# Nanobody edits against a Desulfovibrio BPL/LPL domain

The target is a BPL/LPL catalytic domain-containing protein from Desulfovibrio.

Target sequence: MGRGQLRRQWVSPPGNVYASVVLPQPGPGWSELLPLLAGWCFSRALEGLGFPVRLKWPNDFLLYDRKVAGMLLEERGGRLVLGVGLNLASVPDPGSLRQGCAVPAGTLCADGPLPGPLSLWTALVNAVRKGYTDSSDVVDPSHFPSLVTERLAWMGRRVLVVDGEESAYPARIMGLSDRGGLLLERDGRTEVLFSGSVAPL

Starting nanobody, numbered sequentially along the chain: QVQLVESGGGLVQVGGSLRLSCVVSGSISRIISMGWYRQAPGKRREMVADILESGKTNYAGSVKGRFTISRDNAKKTSYLQMNNVKPEDTGVYYCRLITYLDYWGQGTQVTVSS

Here is the predicted structure of the unmutated complex.
Amino acid sequence: MGRGQLRRQWVSPPGNVYASVVLPQPGPGWSELLPLLAGWCFSRALEGLGFPVRLKWPNDFLLYDRKVAGMLLEERGGRLVLGVGLNLASVPDPGSLRQGCAVPAGTLCADGPLPGPLSLWTALVNAVRKGYTDSSDVVDPSHFPSLVTERLAWMGRRVLVVDGEESAYPARIMGLSDRGGLLLERDGRTEVLFSGSVAPL
Amino acid sequence: QVQLVESGGGLVQVGGSLRLSCVVSGSISRIISMGWYRQAPGKRREMVADILESGKTNYAGSVKGRFTISRDNAKKTSYLQMNNVKPEDTGVYYCRLITYLDYWGQGTQVTVSS
């Protein structure tokens, strides 16, 4: 039984903003695709706010190849709770010529000042909830991974796949399977990864 | 302000052909998908075909091999070429544009007569 009932805390690095969104259960056929559906909705919401992120499978969001956000979807008592974390840019050091986007983990950056954290989260939550309803009501779940692939990070590129203790190998990202696994090409064969991570070569 | 305008619907005989067009006007964010959906009376709206930003195309099983989706990026237009039409193709055809938002056209009627 988790503390905070309907909320989860992201690990608390300095300068991050964390929130939870309660989402209704979608229709049949979505159960294996829920993380992708959440990722789709979150990535589109961020794009609408001016941040054209890509989904780094399975749970991370990249802006210009730097992680700027992450998510975790959990189910409790028939409810879906989407925990999200954003790396917000701090105000740049006045003596630096670097843009505020030069921080190591990557942060959300804009040409003008960012809205305050509450305003940003309100807009983001509203967009996520609307996008979730719009997608789950109309899109056929069997077709949905093709849409998500259009916003997948490193599509068509070779990456380092890490899928176990000592298992790391290069492979090419080819898309998503019907069940939301990562399709990989290795030595002329297609493989599907359902857990693990990818990193640049 | 984004608007989608369908054209090319109408009456067509079984086995005939029809070409639908959807012109997108206004300032467009990056496109994820341009597509066509249809709704027969008393039925749910269903996907017919789409073409993704990457150029990949997808088709409902009931139309594969008979319908072809294409686009003209310079004209901001998608096309649905409907060949060898069947009575079950009758319905209102809606253009859909997916960016960070979902947009729908008003629909154009296609009626297949025997």

Every structure and every change in binding here comes from prediction, not from measurement.

## Contacts with the target's helices

Q: What does D50H, in CDR2, do to the starting design, our first template?

A: It is predicted to be strongly deleterious. Binder Asp50 hydrogen-bonds to target His143, whereas the mutant cannot be placed reliably on the target. A bulkier, usually neutral ring probably cannot reproduce the bond made by the short carboxylate.

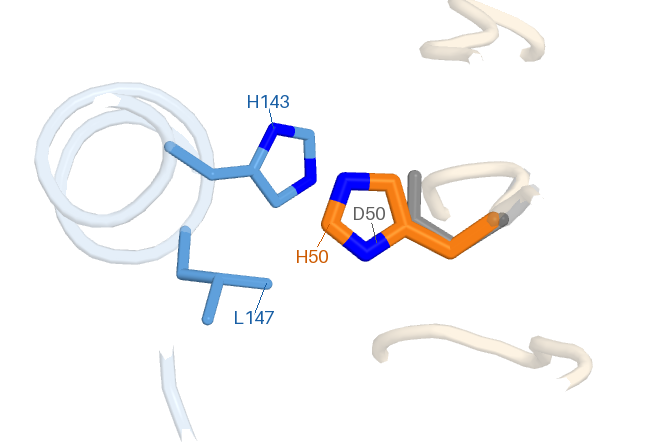
D50H overlaid on the template's pose near target His143 and Leu147, with the old side chain gray, the new one orange and target residues blue. In every panel, a dashed line is a polar contact in that particular model; the text goes by what most predictions agree on, which may be fewer bonds.

Q: How does R30D + I98E, in CDR1 and CDR3, compare with the template?

A: This mutant is expected to be a much weaker binder, and its pose is uncertain. Binder Arg30 sits near the like charges of target Arg54 and Arg151, while binder Ile98 packs against target Trp40 and Leu147. Burying a glutamate in that hydrophobic patch could be costly, though the two edits are not separated here.

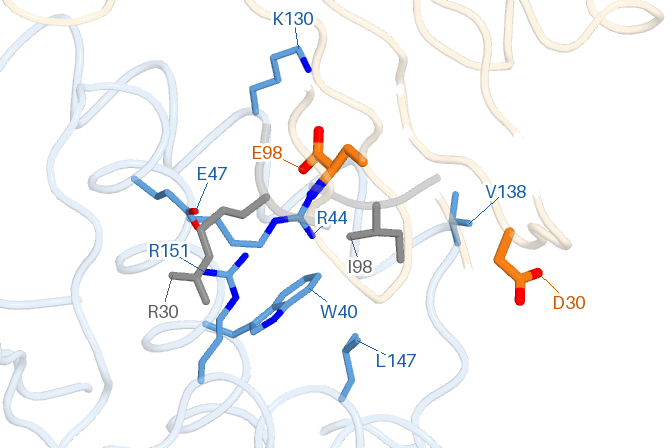
R30D + I98E, with target Trp40, Arg44, Leu147 and Arg151.

Q: What is the effect of N58I in CDR2?

A: The edit is predicted to be beneficial, and this mutant becomes the template. Binder residue 58 rests against target His143 both as asparagine and as isoleucine. With the partner unchanged, the gain may come from a less polar surface against the histidine ring.

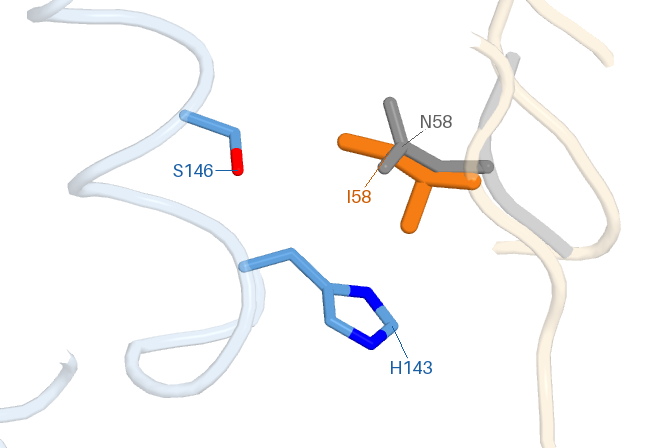
N58I beside target His143 and Ser146.

Q: How does D102E in CDR3 fare?

A: A much weaker binder is expected, so the template stays. Binder Asp102 forms a salt bridge with target Arg44 while lying near the negative charge of target Asp134. Glutamate keeps the charge, yet no dependable pose emerges. Its extra methylene may misalign the bridge or bring the two acids closer.

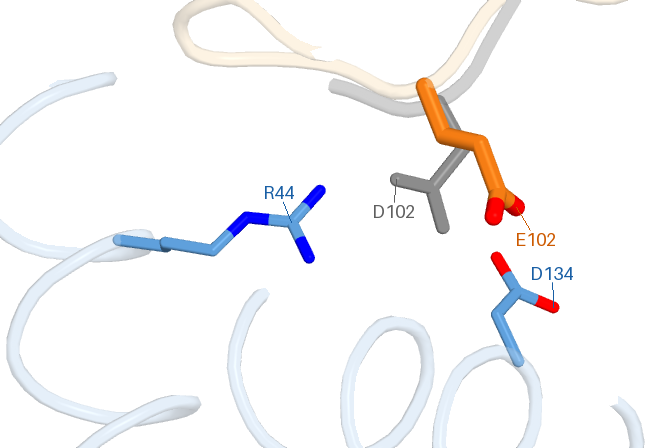
D102E overlaid on the template's pose, with target Arg44 and Asp134.

Q: What follows from I58H + R96Y, in CDR2 and CDR3?

A: The pair is predicted to be beneficial, and both edits enter the template. Binder His58 keeps the packing on target His143 and adds a hydrogen bond to target Ser146, which isoleucine's side chain cannot make. Binder Tyr96 packs against target Val138, whereas arginine only grazes Val138 and Val139. Either edit, or both, could account for the gain.

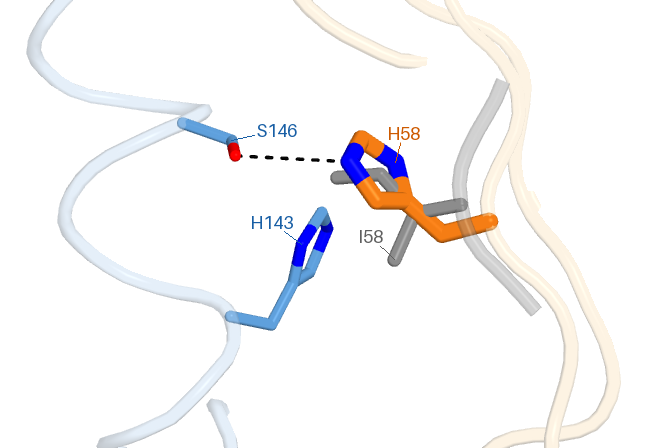
I58H beside target His143 and Ser146.

Q: What happens with R30T + I98L?

A: The mutant is expected to be a weaker binder and is set aside. Binder Thr30 replaces a like-charge pairing with a backbone-mediated hydrogen bond to target Arg151, and binder Leu98 still meets target Trp40 and Leu147. Elsewhere, binder Tyr100 gains packing on target Arg44 while binder Tyr96 leaves target Val138. These shifts do not clearly explain the decline.

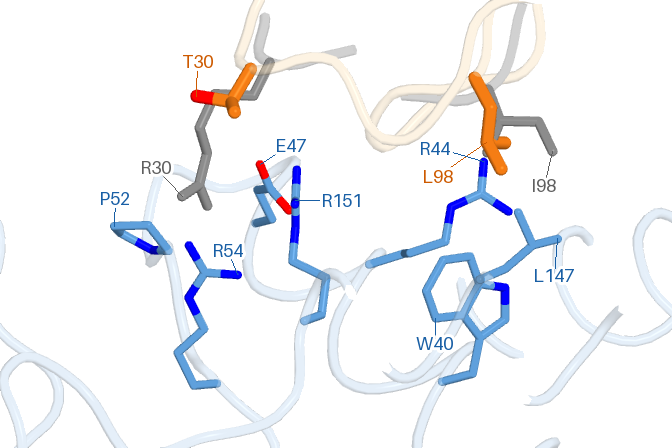
R30T + I98L, with target Trp40, Arg44, Leu147 and Arg151.

## CDR2 beside target Ser146 and Glu150

Q: What is the outcome of L52V + S54G?

A: Together they are predicted to be strongly deleterious, leaving the binding mode unresolved. In the template, binder Leu52 packs against target Ser146 and Glu150, and binder Ser54 hydrogen-bonds to Glu150 through both backbone and side chain. Valine shortens the reach and glycine removes the hydroxyl, so either could loosen the loop's hold.

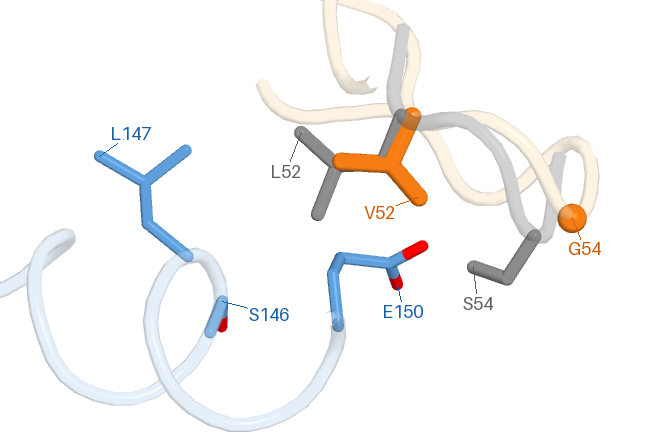
L52V + S54G overlaid on the template's pose, with target Ser146, Leu147 and Glu150.

Q: And L52I on its own?

A: This too is expected to be a much weaker binder, with no trustworthy pose. Isoleucine matches leucine in size and hydrophobicity but branches closer to the backbone. The fit against target Ser146 and Glu150 therefore seems to depend on shape.

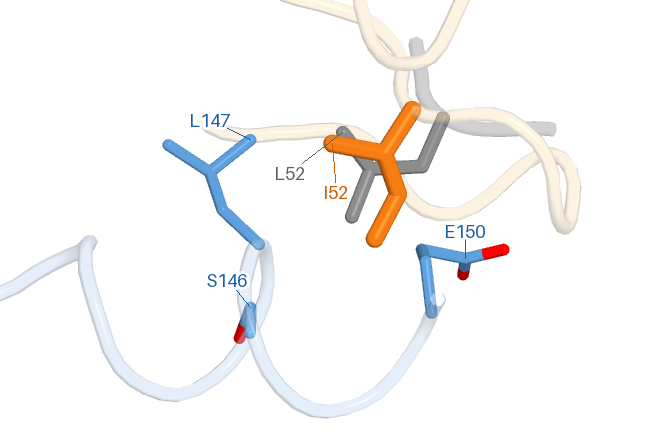
L52I, with target Ser146, Leu147 and Glu150.

Q: How does L52K + D102Y compare with the template?

A: The combination is predicted to be strongly deleterious. Lysine might in principle pair with target Glu150, but it gives up leucine's branched packing surface, and tyrosine cannot keep the salt bridge to target Arg44. The model finds no convincing placement, and the cost cannot be divided between the edits.

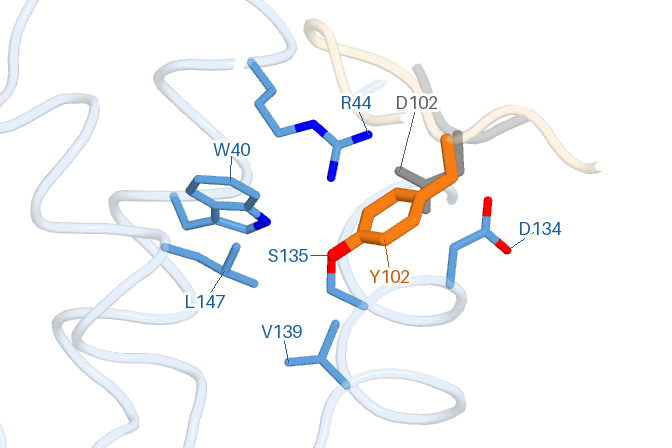
D102Y overlaid on the template's pose, with target Trp40, Arg44 and Asp134.

Q: What does L52F do?

A: It is expected to give a much weaker binder. Binder Phe52 touches target His143 and Leu147 as well as Ser146 and Glu150. However, binder Met47 and Asp50 lose their packing on His143, and binder His58 loses its hydrogen bond to Ser146. The ring appears to win its contacts by crowding out its neighbours.

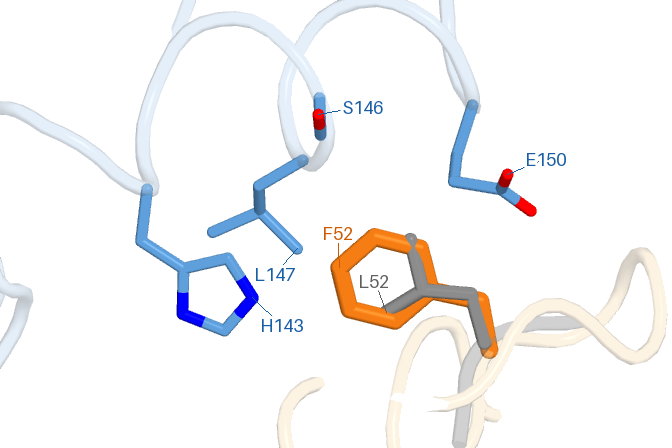
L52F among target His143, Ser146, Leu147 and Glu150.

Q: What is the effect of S54T?

A: The prediction is strongly deleterious, and the mutant's position on the target is unclear. Threonine retains a hydroxyl, but its added methyl may disturb the geometry that lets binder Ser54 bond to target Glu150 through both side chain and backbone.

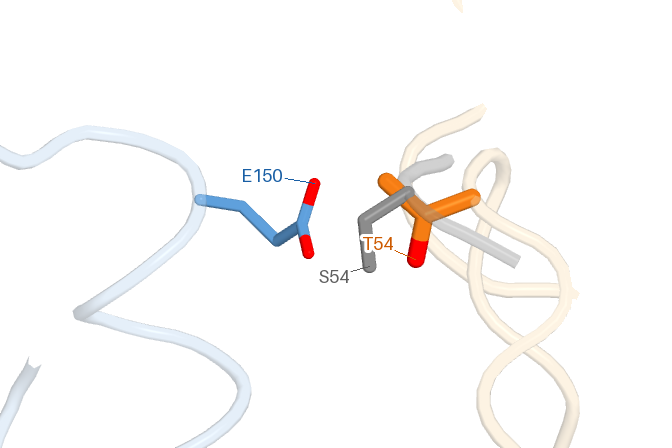
S54T beside target Glu150.

## CDR3 and the neighbouring loops

Q: How does I98K + Y100F, both in CDR3, fare?

A: The mutant is expected to be a much weaker binder and lacks a reliable pose. Lysine brings a charge to the patch formed by target Trp40 and Leu147. Binder Tyr100 packs against target Glu47 and Gly48 and makes a backbone hydrogen bond with target Arg44, roles that phenylalanine could plausibly keep. Lysine is the likelier cause, but this is an inference.

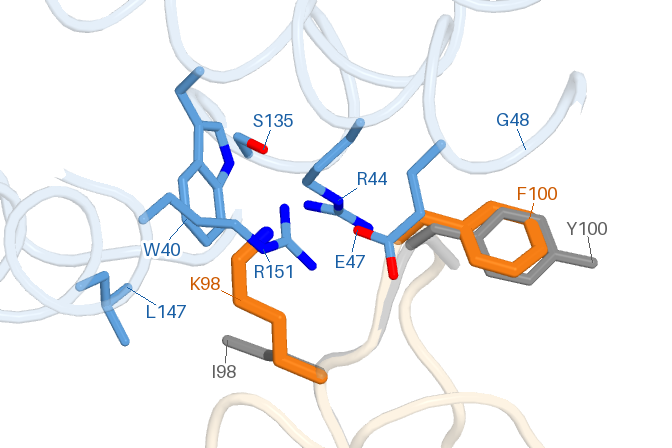
I98K + Y100F overlaid on the template's pose, with target Trp40, Arg44, Glu47, Gly48 and Leu147.

Q: What about Y96F?

A: It is predicted to be neutral, and the template keeps tyrosine. Either ring packs against target Val138, and in the mutant, binder framework residue Tyr37 gains a hydrogen bond to the Val138 backbone. The hydroxyl at binder position 96 seems dispensable.

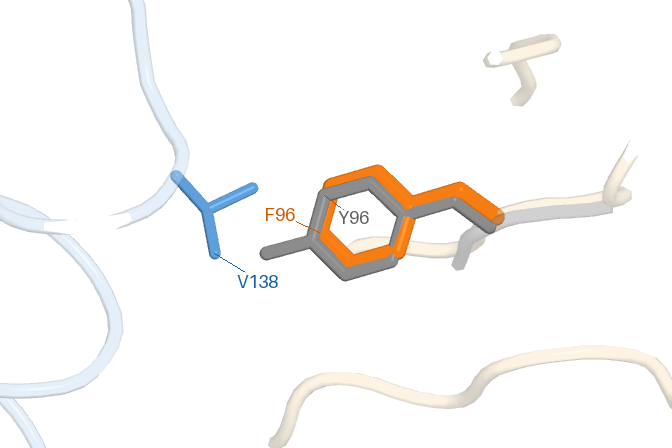
Y96F beside target Val138.

Q: What comes of I98V + D102E?

A: The pair is predicted to be strongly deleterious, with no settled binding mode. Valine offers less surface to target Trp40 and Leu147, and glutamate lengthens the partner of target Arg44. D102E alone already carries a large predicted penalty, so this mutant says little about valine.

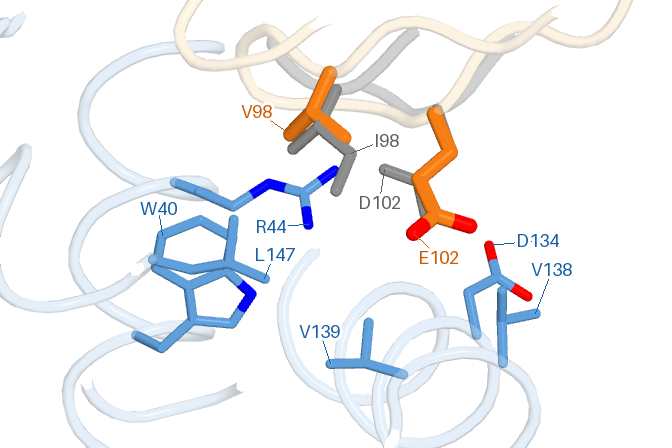
I98V + D102E overlaid on the template's pose, with target Trp40, Arg44, Asp134 and Leu147.

Q: How does H58L + Y100P compare?

A: A much weaker binder is expected, and its placement is in doubt. Leucine cannot make the side-chain hydrogen bond from binder His58 to target Ser146, although isoleucine is accommodated there earlier. Proline may be the larger problem, since it removes the ring lying on target Glu47 and Gly48 and constrains the backbone that meets target Arg44.

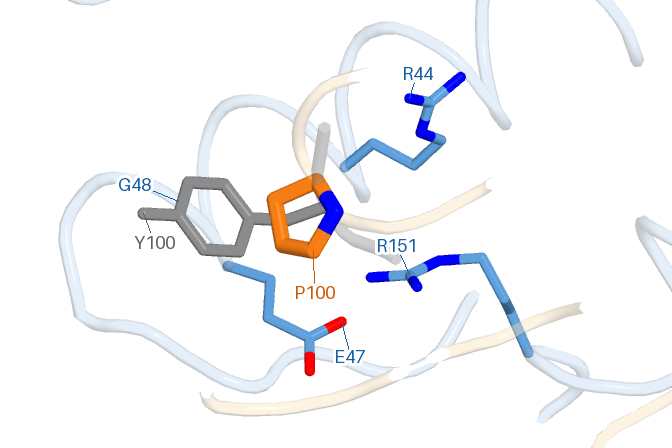
Y100P, with target Arg44, Glu47 and Gly48.

Q: What happens with R30D + T57I, in CDR1 and CDR2?

A: This mutant is expected to be a stronger binder and becomes the template. Binder residue 30 no longer sets a positive charge near target Arg54 and Arg151, though aspartate now lies near the like charge of target Glu47. Binder residue 57 has no lasting target contact in either form, and binder Tyr96 loses its packing on target Val138.

Relief of repulsion is plausible, but neither edit is tested alone. The result also points to I98E as the likelier problem in R30D + I98E.

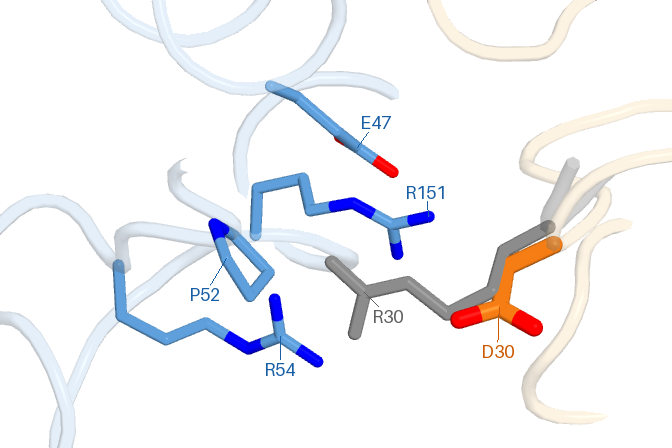
R30D, with target Glu47, Arg54 and Arg151.

Q: What is the effect of D50L + L101Q, in CDR2 and CDR3?

A: It is predicted to be strongly deleterious, and the template stays. Binder Asp50 both packs on and hydrogen-bonds to target His143, while binder Leu101 only brushes target Arg44. The mutant has no credible pose. Losing the Asp50 bond is the likelier cause, in line with D50H, though L101Q may contribute.

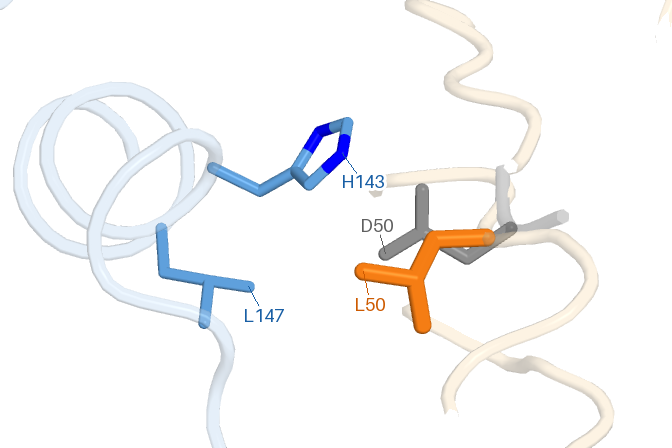
D50L near target His143 and Leu147.

## What this target wants from a binder

The best design carries R30D + T57I + N58H + R96Y relative to the start. It is expected to be a much stronger binder than the starting nanobody, and its interface is modelled with confidence.

Its sequence: QVQLVESGGGLVQVGGSLRLSCVVSGSISDIISMGWYRQAPGKRREMVADILESGKIHYAGSVKGRFTISRDNAKKTSYLQMNNVKPEDTGVYYCYLITYLDYWGQGTQVTVSS

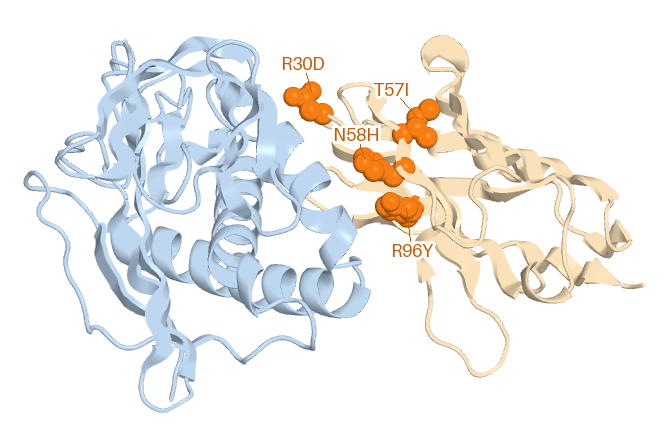
The whole final complex, with the target pale blue, the binder pale orange and side chains that differ from the start as orange spheres.

Around target His143, Ser146 and Glu150, the predictions favor a closely fitted CDR2: aspartate at binder position 50, leucine at 52 and serine at 54. Position 58 has more latitude, with isoleucine preferred to asparagine, and histidine offering both packing and a hydrogen bond.

In CDR3, they favor keeping binder Ile98 against target Trp40 and Leu147, and the short acid Asp102 opposite target Arg44. Binder Thr99 and Tyr100 add backbone hydrogen bonds with Arg44, and tyrosine and phenylalanine serve about equally at 96. Positions 98 and 100 change only alongside other edits, so their preferences are less certain, as is the apparent benefit of removing the positive charge at 30.

Several untested binder residues complete the modelled interface. Ile32 packs on target Trp40, Glu150 and Arg151, and Glu53 forms a salt bridge with Arg151. In the framework, Met47 meets target His143, while Tyr37 and Trp104 meet target Val138.

The predictions argue against extra bulk or altered branching at binder positions 50, 52 and 54, a longer acid at 102, and probably charge at 98 or proline at 100. On this surface, even chemically conservative edits can carry a large predicted cost.